Interviewer: A loop arginine stands out at this site, held by two glutamates of the starting antibody Fv. The target is the tRNA-binding domain of the phenylalanine–tRNA ligase beta subunit from Burkholderia pseudomallei: APPTEKIVVGRVLEVVKHPDADKLNVCQVDAGTGATLQIVCGAPNVAPGIKVPVALVGAKLPPAEEGGAPFAIKLSKLRGVESQGMLCSARELKLSEDHSGLMILPEGTPVGQDIR

The starting Fv is: VH: EVQLVESGGGLVQPGGSLRLSCAASGFTFSGYNMNWVRQAPGKGLEWVGEIGDRMLNYTTHYAESVKGRFTISRDDSKNSLYLQMNSLKTEDTAVYYCAREDQTETDDGVTPTGFDPWGQGTTVTVSS VL: DIVMTQTPLSLSVTPGQPASISCKSSQSFLTKDKKYYLNWVLQKPGQSPQRLIYEVSKRDSGVPDRFSGSGSGTDFTLKISRVEAEDVGVYYCMQLLMPITFGQGTKLEIK

Co-folded model of the target and the binder:
């Protein structure tokens, strides 16, 4: 089974273009943590109101490299803008090969619910 | 150790195509943005483009001079970075370097520190 | 695009003497986290470029302390307190906001 600790349902609240990279967006996300998270995202389908898997800081994703270690999600500065996690596609979670964009979850899915 | 090795350079006529490869080792490839930089004979360094890491959903950005003609891709499972060059012009003649956008952990998170390492470069000559 | 302009474009220096290279940007690139992601890169003859300085003034591992960087706003400087023969090459400033841009390069030679 893929390592999916600290991957929870989040709701995208706001999407603003990244000031320094035209294909990136700065997103405000409610992931049920008690505070709004800022997450930088390059996915083409990010939009306010959607629910998506959110890999919180400290989460580990399946490795992308053959034979690699789990990929750790860290607090990062992406083109000078703080990012507090990752919004995930289905392929990122090893749930399918779909990587056309973010995995969009049903509207009724509770925010903060463990995605596993 | 951390290493980048380019390949695929050669002689090509104007209007032709060429694909460059960059083999990476010694680091978790999927966690780093990757860049192509070129240097025409006797000239300075010119950024060609970048492809974001896994966290940036592999988003690409290009210099205006190559936009629409060049495509950057990566295959993280193979630790490989690619540059597909189409509709080549004589002004594309250069040594092409791949470079990792390095980063460091601070109390405030992971921040970029520039390009390190650079590969040895591969030469592309566009001539009739 | 942020244009990075270096002066001088060429320097000829007697060993042991100081050298100074200016890099000016066409506009400020101060990030929200109040940093300038400004690098200095050296390309020695026949070699690939190598990082010297990052974040304006932070020396990369193994870079001698005779190299120092400074600046803010749109004006940045690389100084070499005492030039040595191994310092020969072309020095570039670069900034890391998109699109990434380099200065034209400053060629350092020994007299």
């Amino acid at each position: 089974a893929p390592p999916t600790e600290k991957i929870v349902v989040g709701r995208v609240l706001e999407v603003v273009k990244h000031p320094d990279a035209d294909k990136l967006n700065v997103c405000q996300v409610d992931a049920g943590t008690g505070a709004t998270l800022q997450i930088v995202c390059g996915a083409p389908n990010v939009a306010p109101g959607i629910k998506v898997p959110v890999a919180l800081v400290g989460a580990k994703l399946p490795p992308a490299e053959e034979g690699g270690a789990p990929f750790a999600i860290k607090l990062s500065k992406l083109r000078g803008v703080e990012s507090q996690g990752m919004l995930c596609s289905a392929r990122e979670l090893k749930l399918s090969e779909d990587h056309s964009g973010l995995m969009i979850l049903p509207e009724g899915t509770p925010v903060g619910q463990d995605i596993r | 150790e951390v290493q980048l090795v380019e390949s695929g350079g050669g002689l090509v006529q104007p209007g032709g195509s060429l694909r460059l490869s960059c083999a990476a080792s010694g680091f978790t490839f999927s966690g780093y943005n990757m860049n192509w930089v070129r240097q025409a004979p006797g000239k300075g360094l010119e950024w060609v483009g970048e492809i974001g890491d896994r966290m940036l959903n592999y988003t690409t950005h290009y210099a205006e001079s190559v936009k629409g003609r060049f495509t950057i891709s990566r295959d993280d499972s193979k630790n490989s970075l690619y540059l597909q060059m189409n509709s080549l012009k004589t002004e594309d003649t250069a040594v092409y370097y791949c470079a990792r956008e390095d980063q460091t952990e601070t109390d405030d998170g992971v921040t970029p520190t520039g390009f390190d390492p650079w590969g040895q470069g591969t030469t592309v000559t566009v001539s009739s | 695009d942020i244009v990075m302009t270096q002066t001088p474009l060429s320097l000829s220096v007697t060993p042991g003497q100081p050298a100074s290279i200016s890099c000016k940007s066409s506009q400020s690139f101060l990030t929200k986290d109040k940093k300038y992601y400004l690098n200095w890169v050296l390309q020695k003859p026949g070699q690939s470029p190598q990082r010297l300085i990052y974040e304006v003034s932070k020396r990369d591992s193994g870079v001698p302390d005779r190299f120092s960087g400074s600046g803010s706003g749109t004006d940045f400087t690389l100084k070499i307190s005492r030039v040595e023969a191994e310092d020969v090459g072309v020095y570039y400033c670069m900034q890391l906001l998109m699109p990434i841009t380099f200065g034209q390069g400053t060629k350092l030679e020994i007299k």

Designer: Every structure and binding outcome here is computed, with no experiment behind it. HC and LC mark the antibody's heavy and light chains, each numbered sequentially; residues without a prefix are the target's.

Interviewer: The first step combines HC G31M, N33G, L56W and V110W. The first two positions graze Phe71 and Arg79, HC Leu56 rests against Leu24 and Leu78, and HC Val110 pairs its backbone with Leu75 and Lys77. Would this variant bind less well?

Designer: Yes, far less well in the prediction, with no reliable pose. The tryptophans may be too bulky, but no replacement is isolated.

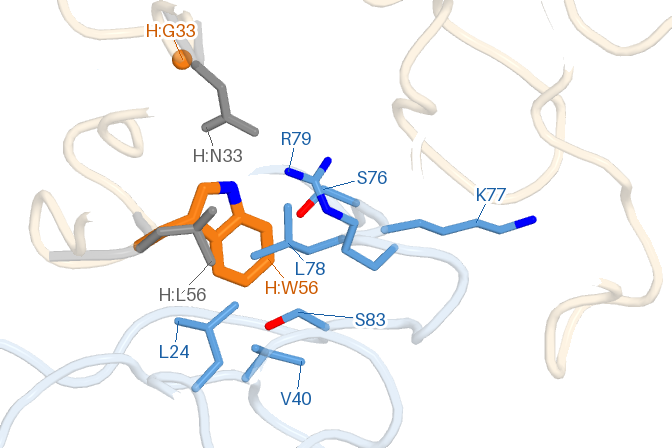
HC L56W and N33G near Leu24, Leu78 and Arg79, with old side chains gray, new ones orange and target residues blue. Here and below, any dashes link polar atoms that lie close in one sampled model; some don't hold up in repeat predictions, and the text doesn't count them.

Interviewer: HC Thr28 brushes Glu65, the HC Phe29 backbone hydrogen-bonds to it, and HC Leu56 meets the two leucines. Are HC T28N, F29N and L56I harmful or helpful?

Designer: Roughly neutral, as modelled, so the starting design stays. Isoleucine keeps both leucine contacts. Hydrogen bonds to Glu65 disappear, suggesting they matter little.

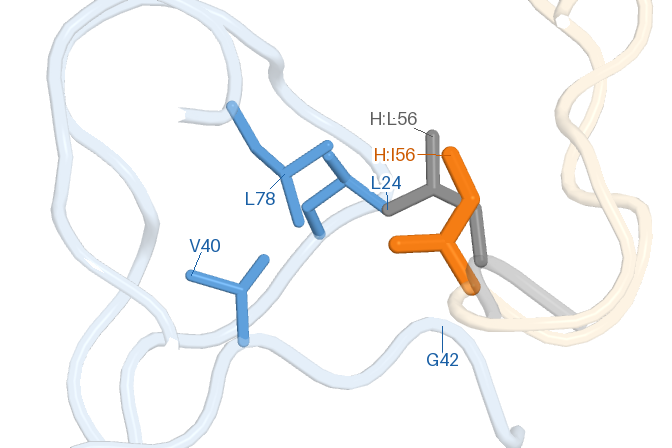
HC L56I beside Leu24 and Leu78.

Interviewer: HC Gly109, in CDR-H3, hardly reaches Leu75. Does HC G109V compromise binding?

Designer: No, it's a predicted improvement, and it carries forward. Valine lies against Leu75, Ser76 and Lys77, probably supplying packing that glycine cannot.

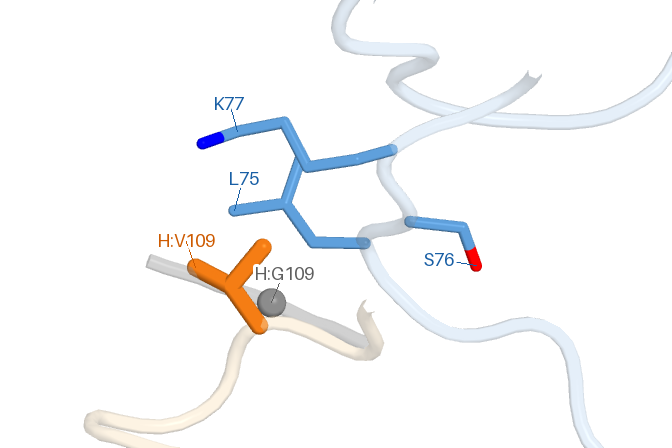
HC G109V with Leu75, Ser76 and Lys77.

Interviewer: Next come HC R54I and V109D with LC T31S and L97F. HC Arg54 contacts Leu61, Phe71 and the Pro62 and Glu92 backbones, HC Val109 has its new packing, and the LC positions meet Gly80 and Asp20. How would engagement change?

Designer: Predicted engagement weakens greatly. HC Ile54 meets Phe71, Met86 and Glu92, HC Asp109 trades packing for a Lys77 salt bridge, LC Ser31 loosens from Gly80, and LC Phe97 stays on Asp20. Lost packing may contribute.

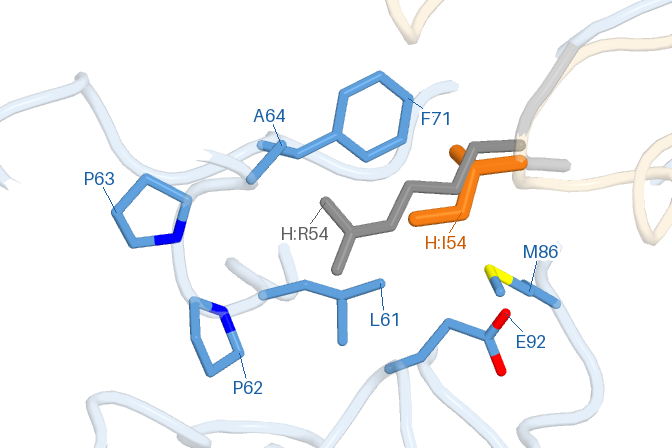
HC R54I among Leu61, Phe71, Met86 and Glu92.

Interviewer: From the same contacts, HC R54I now comes with HC V109G and P112S, whose proline grazes Lys77. Would that bind less well than the best design so far?

Designer: No, it's predicted to bind better, and all three are kept. HC Ile54 again meets Phe71, Met86 and Glu92, the restored glycine gives up packing, and the serine has no stable contact. Isoleucine plausibly suits this largely nonpolar patch, though the previous step shows it guarantees nothing.

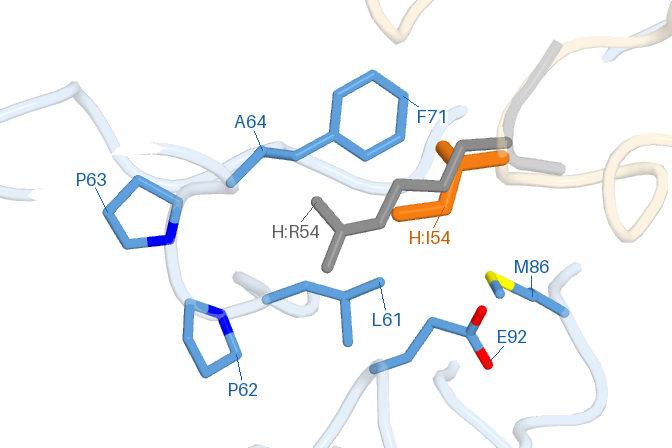
HC R54I facing Phe71, Met86 and Glu92.

Interviewer: HC Thr111 only skims Lys77. Is HC T111I harmful or helpful?

Designer: Harmful, by prediction. Isoleucine packs against Lys77, but CDR-H2 loses hydrogen bonds to Gly42 and Ala43. The local contact doesn't explain the decline.

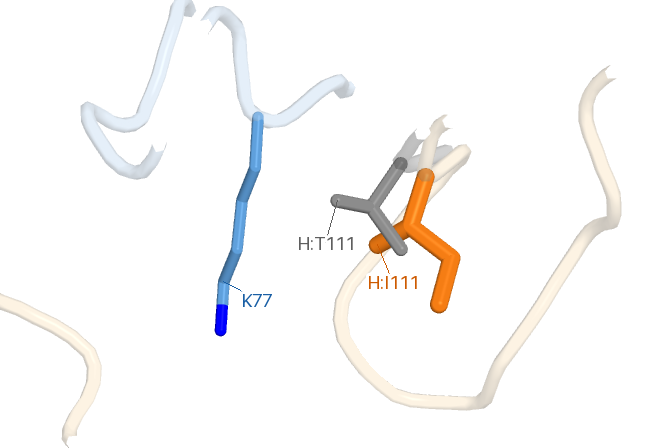
HC T111I beside Lys77.

Interviewer: HC Glu50 forms a salt bridge with Arg79, HC Ile54 occupies the Phe71 patch, and HC Met55 touches Phe71 and Ile73. Do HC E50Y, I54L and M55Y compromise binding?

Designer: Yes, severely in the model. HC Leu54 and HC Tyr55 keep those partners, the tyrosine adding hydrogen bonds to the Ala72 and Lys74 backbones. HC Tyr50 merely leans on Arg79, so the lost charge pair is one suspect.

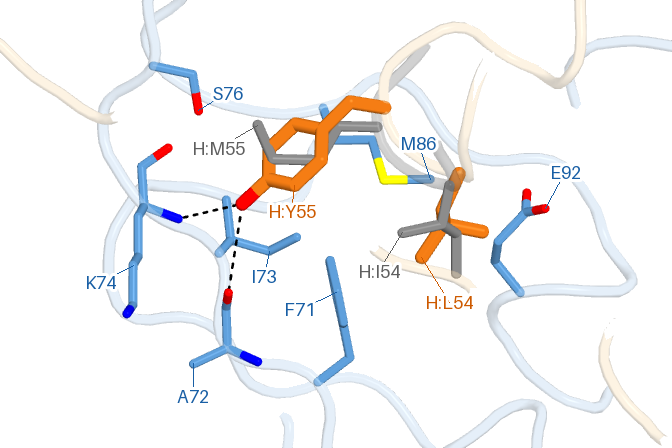
HC M55Y and I54L around Phe71, Ile73 and Met86.

Interviewer: HC Glu101 makes the other salt bridge to Arg79. How would HC E101D change engagement?

Designer: It probably weakens modelled engagement. The bridge survives, but CDR-H2 loses a Leu24 contact and an Ala43 hydrogen bond. Perhaps the shorter acid shifts how the antibody sits.

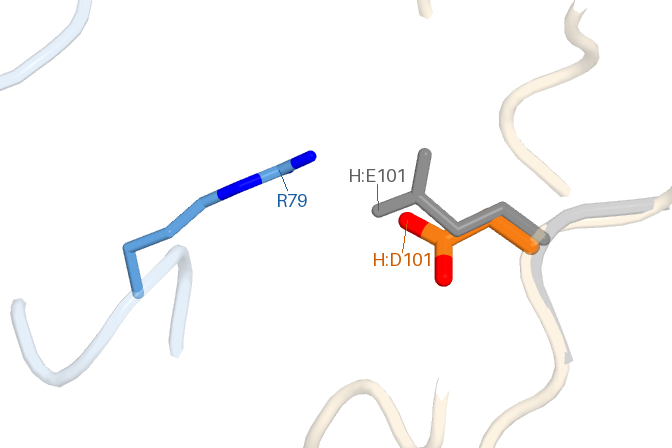
HC E101D beside Arg79.

Interviewer: Take HC N33E, N57S and T104Y with LC M98I. HC Asn33 grazes Arg79, HC Asn57 hydrogen-bonds to the Gly42, Ala43 and Leu87 backbones, HC Thr104 lacks a regular partner, and LC Met98 meets Asp20 and Ala21. Would this bind less well?

Designer: Yes, predicted binding is far poorer. No dependable pose emerges, so contacts can't identify the cause.

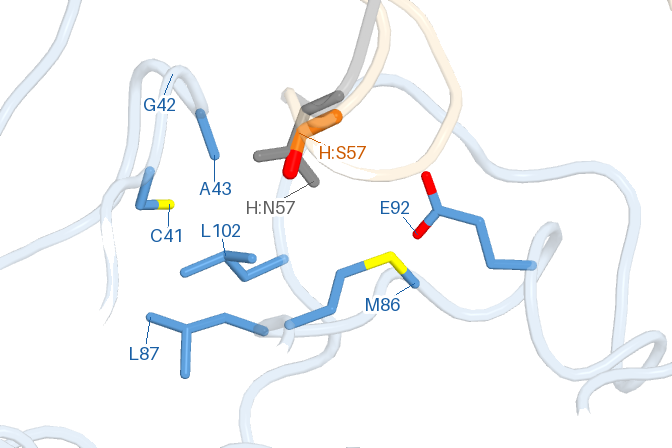
HC N57S near Gly42, Ala43 and Leu87.

Interviewer: HC Ile54 contacts Phe71, Met86 and Glu92, while HC Ser112 and HC Thr113 touch nothing consistently. Are HC I54R, S112P and T113S harmful or helpful?

Designer: Very harmful, as computed, although arginine forms a salt bridge with Glu92. Proline brushes Lys77 and HC Ser113 stays free. This supports the earlier isoleucine and serine pair, without separating the three replacements.

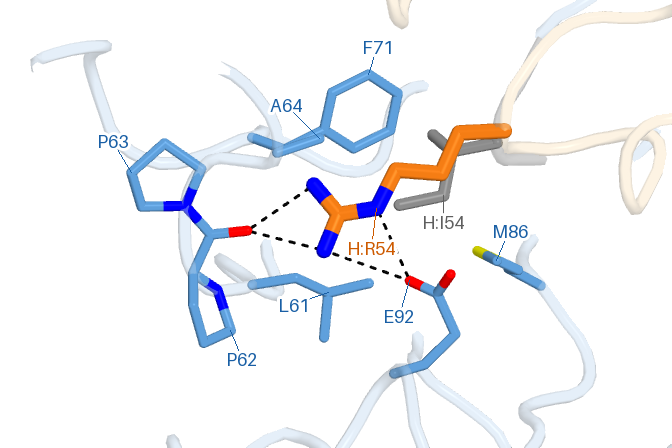
HC I54R with Pro62, Phe71 and Glu92.

Interviewer: Does HC N57S alone compromise binding, given the asparagine's bonds to the target backbone?

Designer: Yes, the predicted loss is large. Serine still sits against Gly42 and Ala43 but makes none of those bonds. It may be too short to fill this spot.

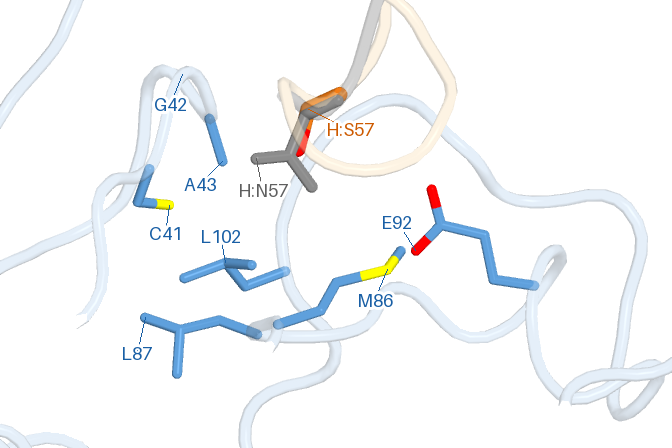
HC N57S with Gly42, Ala43 and Leu87.

Interviewer: HC Met55 rests on Phe71 and Ile73. How would HC M55D change engagement?

Designer: It sharply weakens predicted engagement, leaving the pose uncertain. Burying a charge against those nonpolar side chains is probably costly.

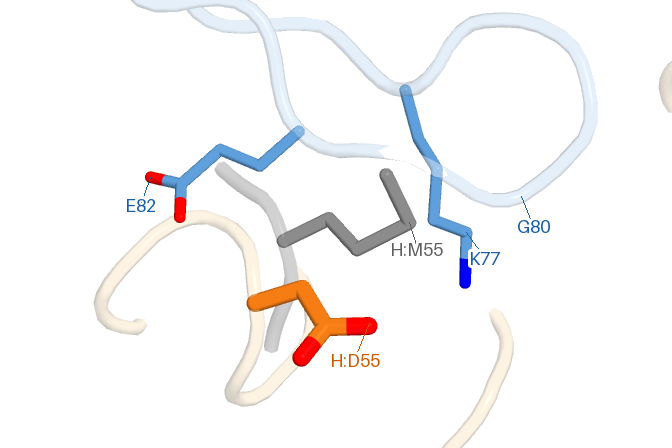
HC M55D, with the old binder overlaid on the new pose, near Lys77, Gly80 and Glu82.

Interviewer: Now HC N33F, G52L, D53H and M55A. The asparagine grazes Arg79, the glycine and aspartate lack stable contacts, and the methionine covers Phe71 and Ile73. Would this bind less well than the best design so far?

Designer: No, it's expected to bind better, and all four carry forward. HC Phe33 reaches Leu78, HC Leu52 meets Leu24, HC His53 touches Phe71, and HC Ala55 fits against Phe71 and Met86. Broader nonpolar coverage likely helps, but the credit belongs to the group.

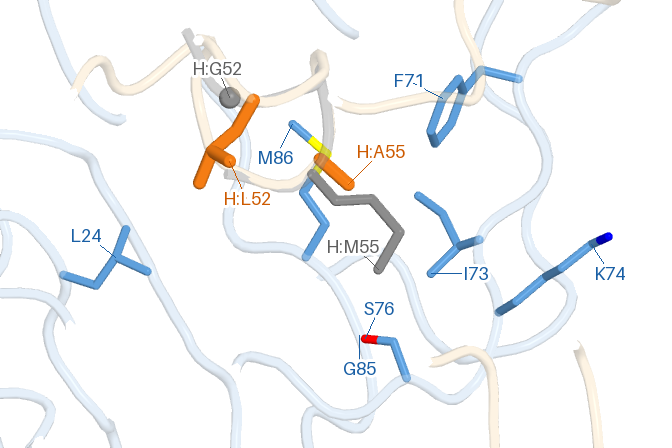
HC M55A and G52L among Leu24, Phe71 and Met86.

Interviewer: HC Asn57 still hydrogen-bonds to Gly42 and Ala43. Is HC N57L harmful or helpful?

Designer: Neither; it's predicted to be about neutral, so asparagine stays. Leucine packs against Ala43 and Glu92. In this background the hydrogen bonds seem replaceable, perhaps by bulk that serine lacks.

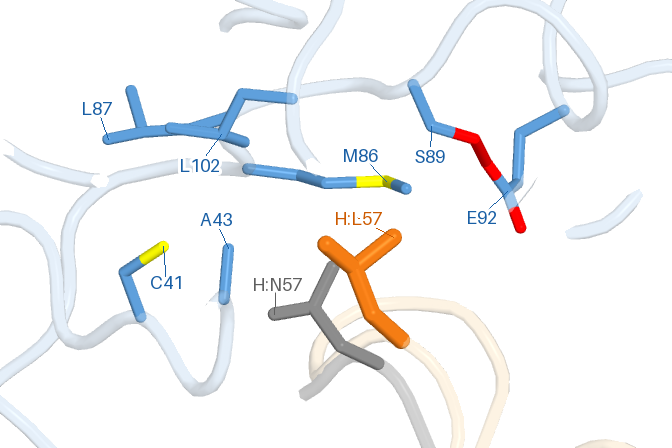
HC N57L near Ala43, Leu87 and Glu92.

Interviewer: Which design comes out best overall?

Designer: The one carrying HC N33F, G52L, D53H, R54I, M55A and P112S. It has a confidently modelled interface and is predicted to bind far better than the start: VH: EVQLVESGGGLVQPGGSLRLSCAASGFTFSGYFMNWVRQAPGKGLEWVGEILHIALNYTTHYAESVKGRFTISRDDSKNSLYLQMNSLKTEDTAVYYCAREDQTETDDGVTSTGFDPWGQGTTVTVSS VL: DIVMTQTPLSLSVTPGQPASISCKSSQSFLTKDKKYYLNWVLQKPGQSPQRLIYEVSKRDSGVPDRFSGSGSGTDFTLKISRVEAEDVGVYYCMQLLMPITFGQGTKLEIK

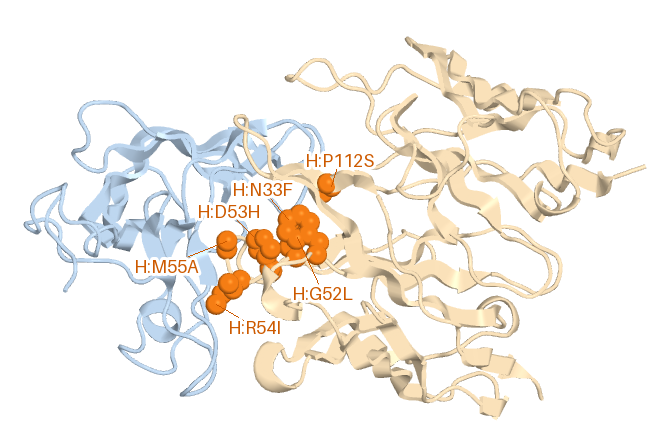
The whole final complex, target pale blue and binder pale orange, with side chains that differ from the start as orange spheres.

Interviewer: What does this target want from a binder?

Designer: The predictions favor acids facing its basic residues: HC Glu50 and HC Glu101 at Arg79, HC Glu105 at Lys74, and HC Asp108 and LC Asp33 at Lys77. Backbone pairing by HC Val110 and LC Met98 accompanies them.

They also favor mostly nonpolar coverage of Phe71, Met86, Leu24 and Leu78, from an aromatic HC Phe33, aliphatic side chains at HC 52, 54 and 56, HC His53 and a small HC Ala55, though that evidence comes from grouped replacements. HC 57 appears to need asparagine's hydrogen bonds or leucine's bulk.

They argue against aspartate at HC 55, serine at HC 57, isoleucine at HC 111 and probably a shorter acid at HC 101.